Scientist: The target is a KaiB domain-containing protein from Vulcanisaeta: MAKIMIIITSKWDYLKDQLDALCTQVLKAGINCEIKSYDEPEAMKFIIRYGINNGMVRIPQIYIIDNDKVRQVKYRVTNDLKLVIDDFNNPNQ

The starting binder is an antibody Fv: VH: QVQLVQSGAEVKKPGSSVKVSCKASGGTSDKYFVNWVRQAPGQGLEWMGGIIPEFDYTNYAQKFQGRVTITADKSTSTAYMELSSLRSEDTAVYYCARQTLFVPPGDKLKAVWGQGTTVTVSS VL: QSVLTQPPSASGTPGQRVTISCSGSSSIMGRSGVNWYQQLPGTAPKLLIYDDDDRASGVPDRFSGSKSGTSASLAISGLQSEDEADYYCAANVGDDHPQVFGGGIKLTVL

Here is the predicted structure of the unmutated complex.
Amino acid sequence: MAKIMIIITSKWDYLKDQLDALCTQVLKAGINCEIKSYDEPEAMKFIIRYGINNGMVRIPQIYIIDNDKVRQVKYRVTNDLKLVIDDFNNPNQ
Amino acid sequence: QVQLVQSGAEVKKPGSSVKVSCKASGGTSDKYFVNWVRQAPGQGLEWMGGIIPEFDYTNYAQKFQGRVTITADKSTSTAYMELSSLRSEDTAVYYCARQTLFVPPGDKLKAVWGQGTTVTVSS
Amino acid sequence: QSVLTQPPSASGTPGQRVTISCSGSSSIMGRSGVNWYQQLPGTAPKLLIYDDDDRASGVPDRFSGSKSGTSASLAISGLQSEDEADYYCAANVGDDHPQVFGGGIKLTVL
Repeated sequence: MAKIMIIITSKWDYLKDQLDALCTQVLKAGINCEIKSYDEPEAMKFIIRYGINNGMVRIPQIYIIDNDKVRQVKYRVTNDLKLVIDDFNNPNQ
Repeated sequence: QVQLVQSGAEVKKPGSSVKVSCKASGGTSDKYFVNWVRQAPGQGLEWMGGIIPEFDYTNYAQKFQGRVTITADKSTSTAYMELSSLRSEDTAVYYCARQTLFVPPGDKLKAVWGQGTTVTVSS
Repeated sequence: QSVLTQPPSASGTPGQRVTISCSGSSSIMGRSGVNWYQQLPGTAPKLLIYDDDDRASGVPDRFSGSKSGTSASLAISGLQSEDEADYYCAANVGDDHPQVFGGGIKLTVL
């Protein structure tokens, strides 16, 4: 069963091009990918269920859905605004 | 800069209810999370619940489920916490805290607390 | 008993680096970021650190946070007398994102 990556971001995210590139990259690896804005109803329902952390929502949020299990992908953003996702580069774990 | 001003101190009898207000000034954003936290004398902080007014989302600590109601009036930038069936152990300072809901890359979370409202429950 | 455990007190001298801790179950610490709050005597709490290691607006960089395994830490370098306060960690528990505070730790600056 194919995994689905869901990226929730804003229309003005500084990382937009990098998130688009990530989505293209995971599609090549056989992972379906969707990018949603946080103000869309489906994305907001997802955020309320999974994305609130001590009363705030860090954006972007990146999730992998695998057979109804939802895992949030850890990432960091460098001082020069580069997106780094170490956990994804080892998808067998 | 956003400031939160809470309603004044209250003295209540057991079995009654209290409604504390928390008015924000200086901000216009509708996308905030407002927490309610209490602190009994000499004790630590205890989360009671919170609200995201933009999405009409509320969440309550299980301990207070059924006794607490948290609401907001966006037109007056005011949040409310009502606690019913008061007991002496509900004597505490009640705080509201407001923070930005969404934190994009490069931004820092902004948070502000009200001054606290002392509620005393005595027979 | 709080689901987040903090020692009741700690102490240090001016200029030292002090580290205070907060521990919880793997289900909490693996799913939730940890916030740190400072409460000076007689005042409302103030957010210092959110999401494990990010400083809130206006917080000096001598305050830092970290998390490893089931333990989170707040470090205060260059300890000052005005750092004498109660410090609380907080995290979300469960699926509905209820928040919980640790029991607090009183930091004394000698």

Where do they meet?

Colleague: Around the target loop from I52 to M56, the strand from V57 to I59, and a neighbouring patch of Y38, M44 and I48. Heavy CDR-H3 pairs its backbone with that strand, CDR-H1 and CDR-H2 reach the patch, and the light chain makes polar contacts with target N53, N54 and R58. Numbering runs sequentially along each chain. None of these binders has been made or assayed, so structures and outcomes alike are predictions. Each variant is compared with the parent sequence, meaning the best design so far, and only improvements are carried forward.

Scientist: What is the verdict on light H97K: tighter, looser or the same?

Colleague: About the same, as predicted. The histidine hydrogen-bonds to the backbone of target I48, R49 and I52 and rests against R49, Y50 and I52. Lysine has just a hydrogen bond to the backbone of target Y50, which suggests the ring's contacts are replaceable.

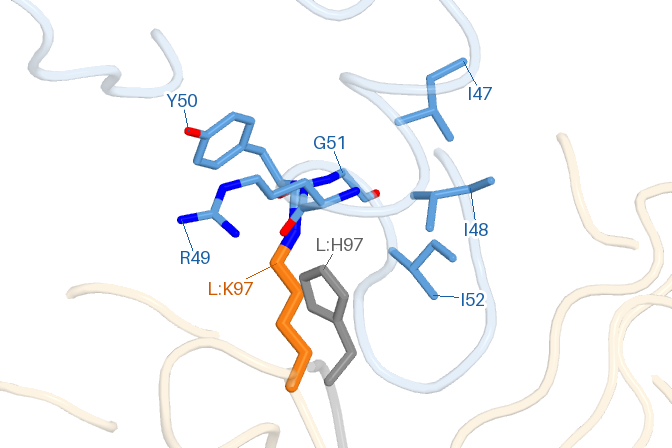
Light H97K beside target I48, R49, Y50 and I52, with the old side chain gray, the new one orange and target residues blue. Here and below, any dashes link polar atoms that lie close in one sampled model; the text counts only contacts that most of the models share.

Scientist: Does heavy F102W improve recognition of the target?

Colleague: No, predicted recognition is essentially unaffected. Both rings lie against target Y38, V57 and I59, and tryptophan trades M44 for I47. This hydrophobic patch seems to accept either aromatic.

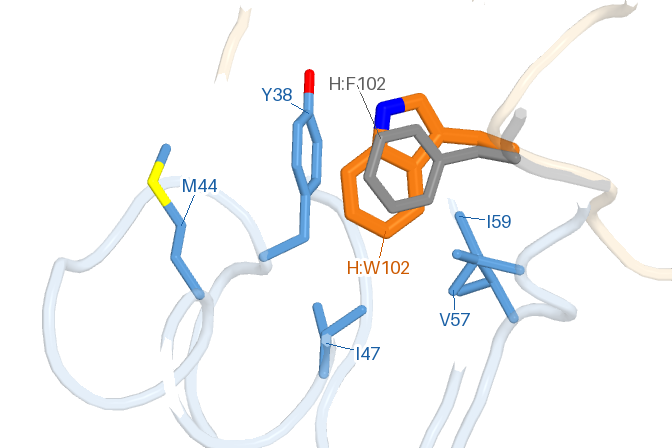
Heavy F102W among target Y38, M44, I47, V57 and I59.

Scientist: What happens to affinity with heavy P105E?

Colleague: Computed affinity holds steady. Proline touches target D13, L15 and P60. Glutamate touches target Y14, L15 and V77, forms a salt bridge with R58 and adds a backbone hydrogen bond with I59. Burying part of a charged side chain may cost as much as these contacts return.

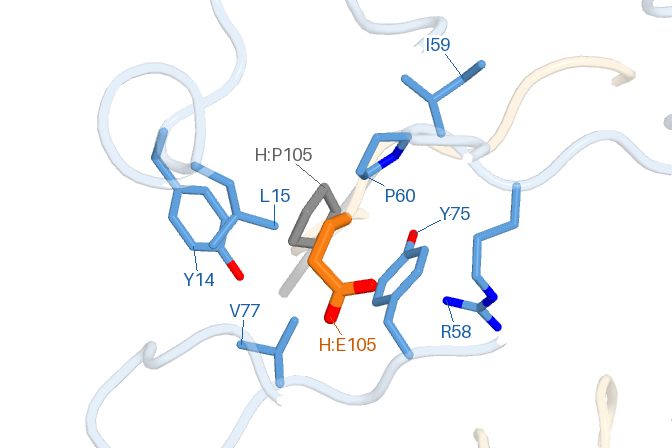
Heavy P105E with target Y14, L15, R58, I59, P60 and V77.

Scientist: Is binding tighter or looser with heavy I52V?

Colleague: It is predicted to stay about the same. Either side chain only grazes target I52, so losing a methyl group probably removes little. New contacts nearby, including heavy F55 against target I48, bring no clear benefit.

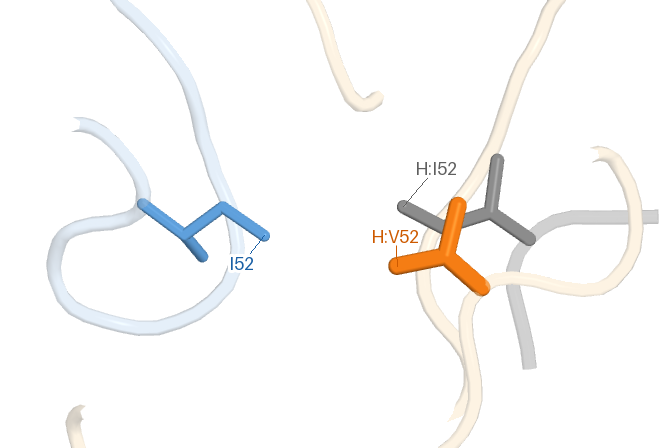
Heavy I52V next to target I52.

Scientist: Does light D51I give better recognition?

Colleague: No, modelled recognition hardly changes. Aspartate has a hydrogen bond to target N53 and a salt bridge with R58. Isoleucine loses both but lies against target N53, M56 and R58. That packing, with new hydrogen bonds from light N35 and A90 to target N54, may compensate.

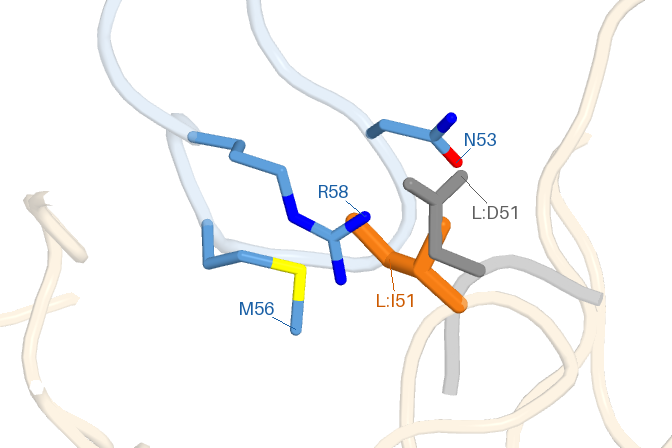
Light D51I with target N53, M56 and R58.

Scientist: How does affinity respond to light A91F?

Colleague: It stays level in the prediction. Alanine and phenylalanine both make only marginal contact with target N54, so the added bulk in CDR-L3 apparently finds little target surface to cover.

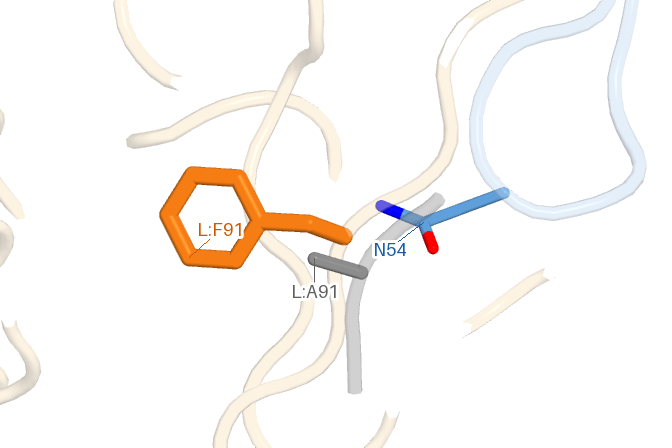
Light A91F near target N54.

Scientist: Tighter, looser or the same for heavy F33Y?

Colleague: Tighter, by prediction, so the mutation joins the parent sequence. Both rings sit against target G55, where the absence of a side chain lets them approach the backbone. The hydroxyl shows no new hydrogen bond, and the contacts don't explain the gain.

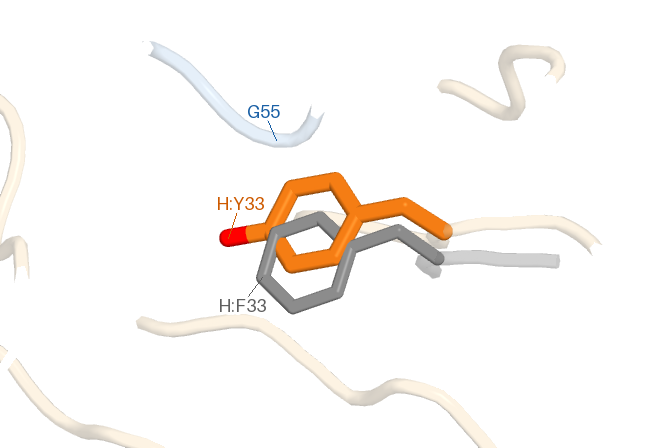
Heavy F33Y beside target G55.

Scientist: Does light Y50D improve recognition?

Colleague: No, predicted recognition becomes far worse. This framework tyrosine lies against target M56. With aspartate, the complex cannot be modelled reliably, so the new contacts are unknown. A short, charged side chain is plausibly a poor substitute for a ring covering methionine.

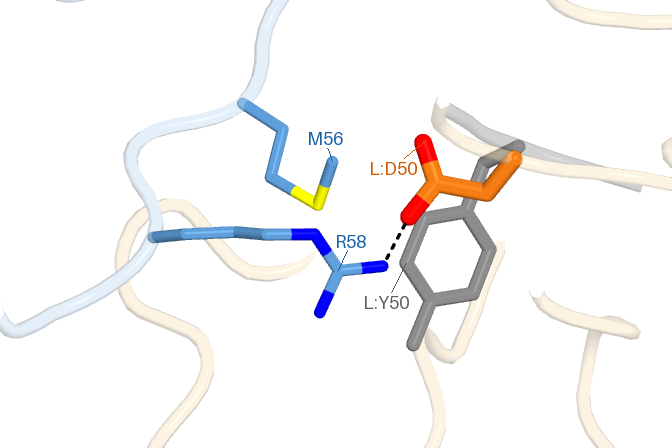
Light Y50D with target M56 and R58.

Scientist: What does light V34F do to affinity?

Colleague: Expected affinity is about unchanged. Valine has no consistent contact with the target, and phenylalanine just brushes target N54. As at light 91, a larger side chain beside that asparagine seems to add little.

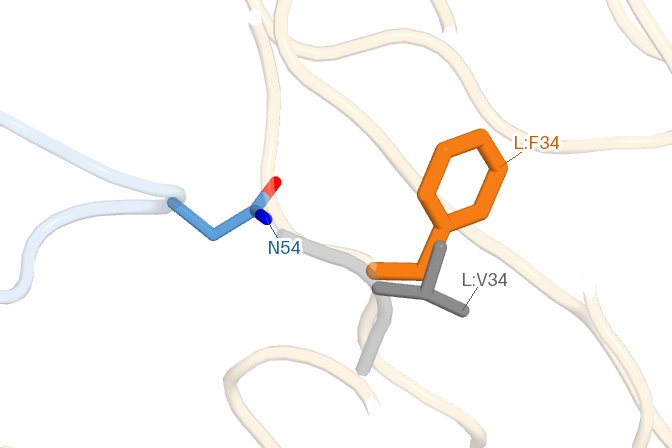
Light V34F near target N54.

Scientist: What is your verdict on heavy Y57L?

Colleague: Much the same predicted binding, though the pose moves. Tyrosine contacts target I48 and I52, while leucine contacts M44, K45 and I48. Heavy Y33 and I52 gain packing, but heavy Q99 loses its hydrogen bond to target N54, and heavy V103 loses its contact with target M56 and its backbone bond with V57. The gains and losses may cancel.

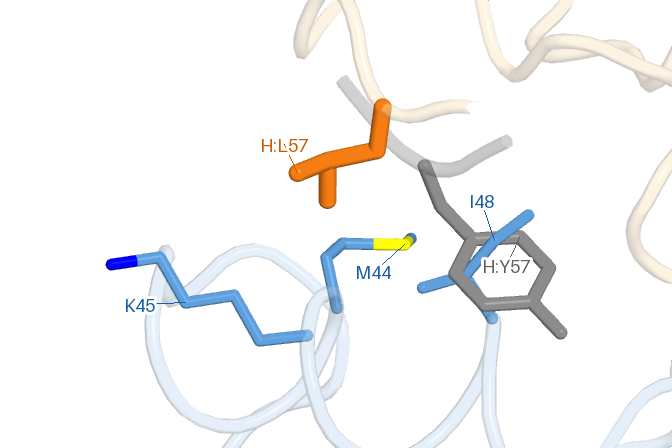
Heavy Y57L with target M44, K45 and I48, the old binder superimposed on the new pose.

Scientist: Is the target recognized better with heavy Q99D?

Colleague: No, computed recognition worsens. Glutamine hydrogen-bonds to the backbone of target N54 and G55, which aspartate scarcely reaches. Aspartate is shorter and cannot donate a side-chain hydrogen bond to a backbone carbonyl, and either difference could account for the loss.

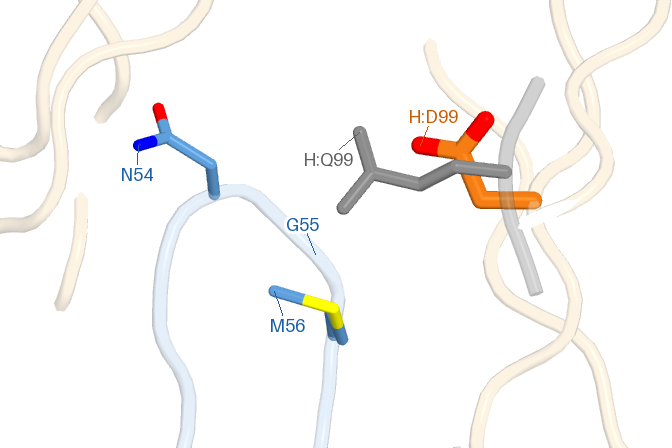
Heavy Q99D beside target N54, G55 and M56.

Scientist: What happens to affinity when heavy E54F goes in?

Colleague: Predicted affinity rises sharply, and the parent sequence takes this mutation too. Glutamate has no stable target contact, whereas phenylalanine settles against target Y38. Heavy K31 also meets that tyrosine, heavy I52 meets target I52, and heavy F55 meets target I47, although heavy Q99 loses its bond to target G55. The likely benefit is an aromatic pairing that extends the hydrophobic interface.

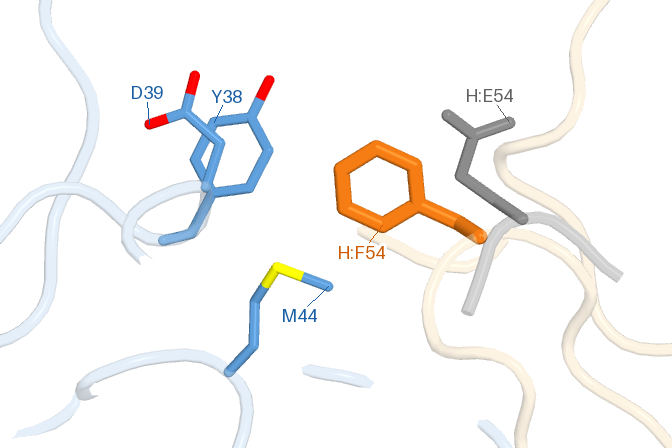
Heavy E54F with target Y38, D39 and M44.

Scientist: Does light Q99Y make binding tighter or looser?

Colleague: Looser, in the prediction. Tyrosine keeps a hydrogen bond to target N54 and adds packing there. However, light G33 loses its backbone bond to target N53, and light H97 loses contact with target Y50. The larger ring may unsettle its neighbours.

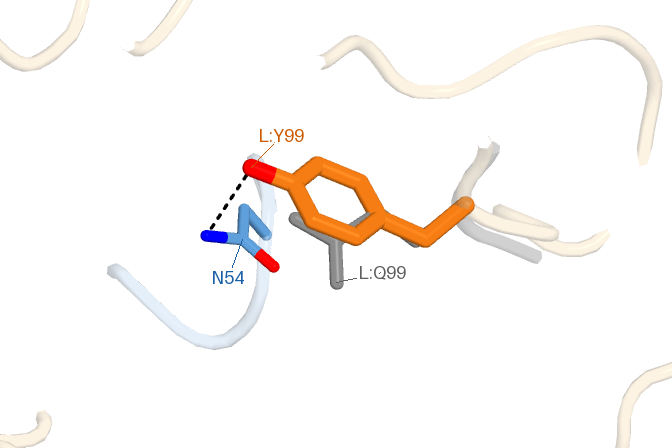
Light Q99Y beside target N54.

Scientist: Does heavy V103F confer better recognition?

Colleague: No, modelled recognition is much worse. Phenylalanine retains valine's backbone bonds with target V57 and I59 and its contact with M56, and also reaches R58. But light G33 and D51 lose hydrogen bonds to target N53, and light D51 comes off target M56. The ring probably crowds the place where both chains meet the target.

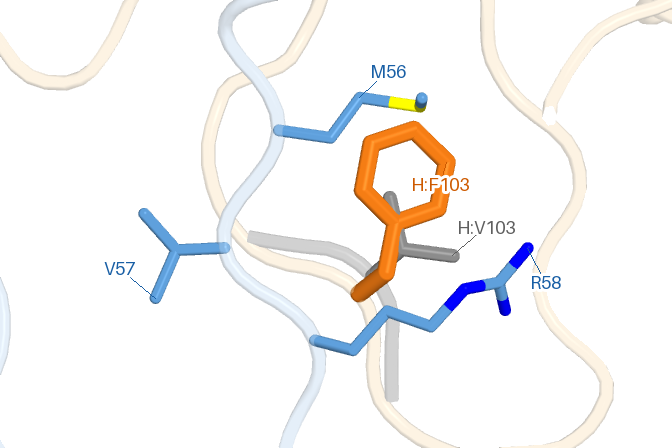
Heavy V103F with target M56, V57 and R58.

Scientist: Where does affinity go with heavy Y33A?

Colleague: It is predicted to fall. Alanine still touches target G55, and heavy Q99 even regains its hydrogen bond there, so the contacts alone don't account for the drop. Presumably a methyl group covers the loop less fully than a ring.

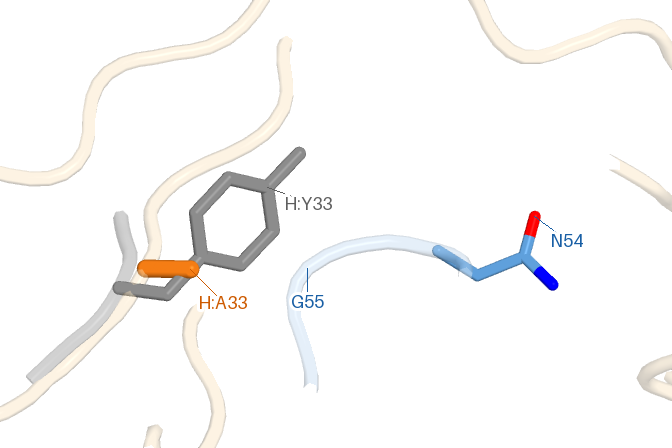
Heavy Y33A near target N54 and G55.

Scientist: And heavy I52L: tighter, looser or the same?

Colleague: Looser, as computed. In the present parent sequence, the isoleucine rests against target I52, while leucine only skims it. The two are the same size, so branching may matter. Valine, which branches near the backbone like isoleucine, is tolerated, though in an earlier parent sequence where this contact is marginal.

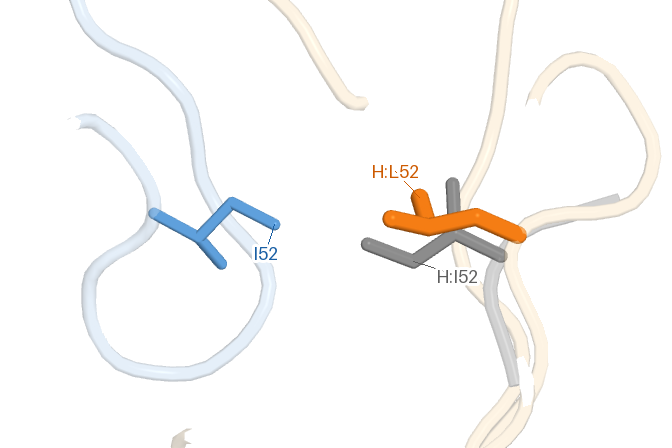
Heavy I52L next to target I52.

Scientist: Does recognition improve with heavy V103Y?

Colleague: No, it is expected to worsen. Contact with target M56 and the backbone bonds with V57 and I59 all persist, so no lost contact explains it. Together with the phenylalanine variant, it suggests that an aromatic is too bulky here.

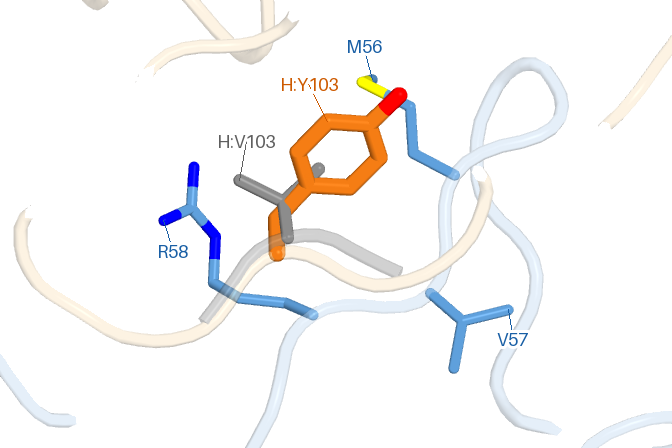
Heavy V103Y with target M56, V57 and R58.

Scientist: What becomes of affinity with heavy P105W?

Colleague: Predicted affinity rises, and the mutation is kept. Proline here touches target L15, P60 and V77. Tryptophan lies against target L15, R58, Y75 and V77, hydrogen-bonds to Y75 and makes a backbone bond with I59, while light D51 loses its bond to target N53. Replacing proline frees a backbone NH, but glutamate also bonds with target I59 without a gain. The indole's broad packing and its bond to target Y75 are therefore likelier explanations, although the parent sequences differ.

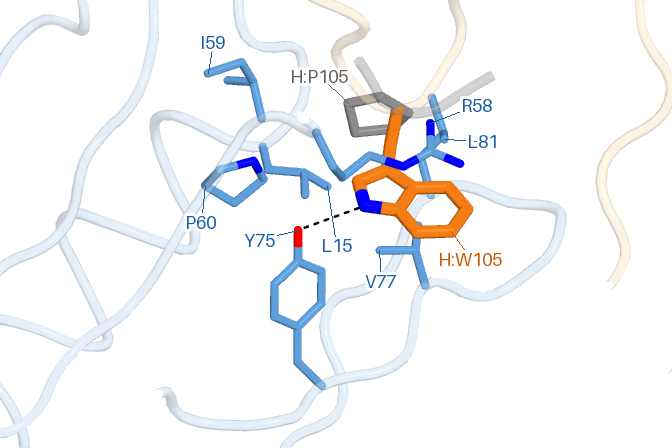
Heavy P105W among target L15, R58, I59, P60, Y75 and V77.

Scientist: Which design is best overall?

Colleague: The one carrying heavy F33Y, E54F and P105W. It is predicted to bind far better than the start, and its interface is modelled with confidence.

Its sequence is: VH: QVQLVQSGAEVKKPGSSVKVSCKASGGTSDKYYVNWVRQAPGQGLEWMGGIIPFFDYTNYAQKFQGRVTITADKSTSTAYMELSSLRSEDTAVYYCARQTLFVPWGDKLKAVWGQGTTVTVSS VL: QSVLTQPPSASGTPGQRVTISCSGSSSIMGRSGVNWYQQLPGTAPKLLIYDDDDRASGVPDRFSGSKSGTSASLAISGLQSEDEADYYCAANVGDDHPQVFGGGIKLTVL

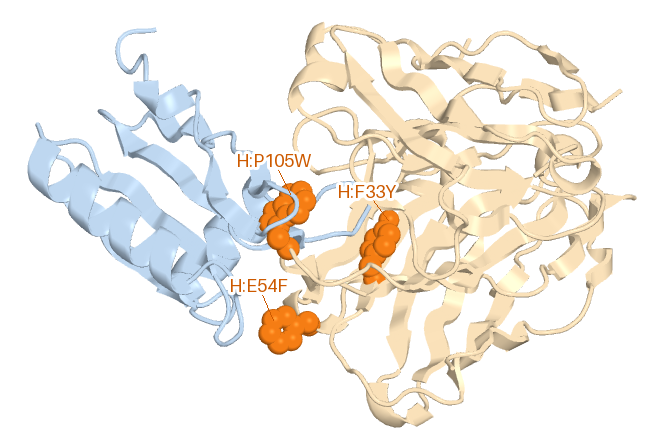
The whole final complex, with the target pale blue, the binder pale orange and the side chains that differ from the start as orange spheres.

Scientist: So what does this target want from a binder?

Colleague: The predictions favor a heavy CDR-H3 that pairs its backbone with target V57 and I59, with a compact valine at heavy 103. Around it they favor aromatics that have a surface to cover: heavy F54 on target Y38, heavy Y33 on target G55, heavy W105 by target L15, Y75 and V77, and light Y50 on target M56. They also prefer glutamine at both heavy 99 and light 99 for hydrogen bonding to target N54, and isoleucine over leucine at heavy 52. Heavy 57 and 102 and light 34, 51, 91 and 97 tolerate the mutations tried, without benefit.

The changes predicted to cost most are aspartate at light 50 and phenylalanine at heavy 103. The predictions also argue against tyrosine at heavy 103 or light 99, aspartate at heavy 99 and alanine at heavy 33. Added bulk appears to help where it meets open target surface, and to hurt where the two chains already close around the target loop.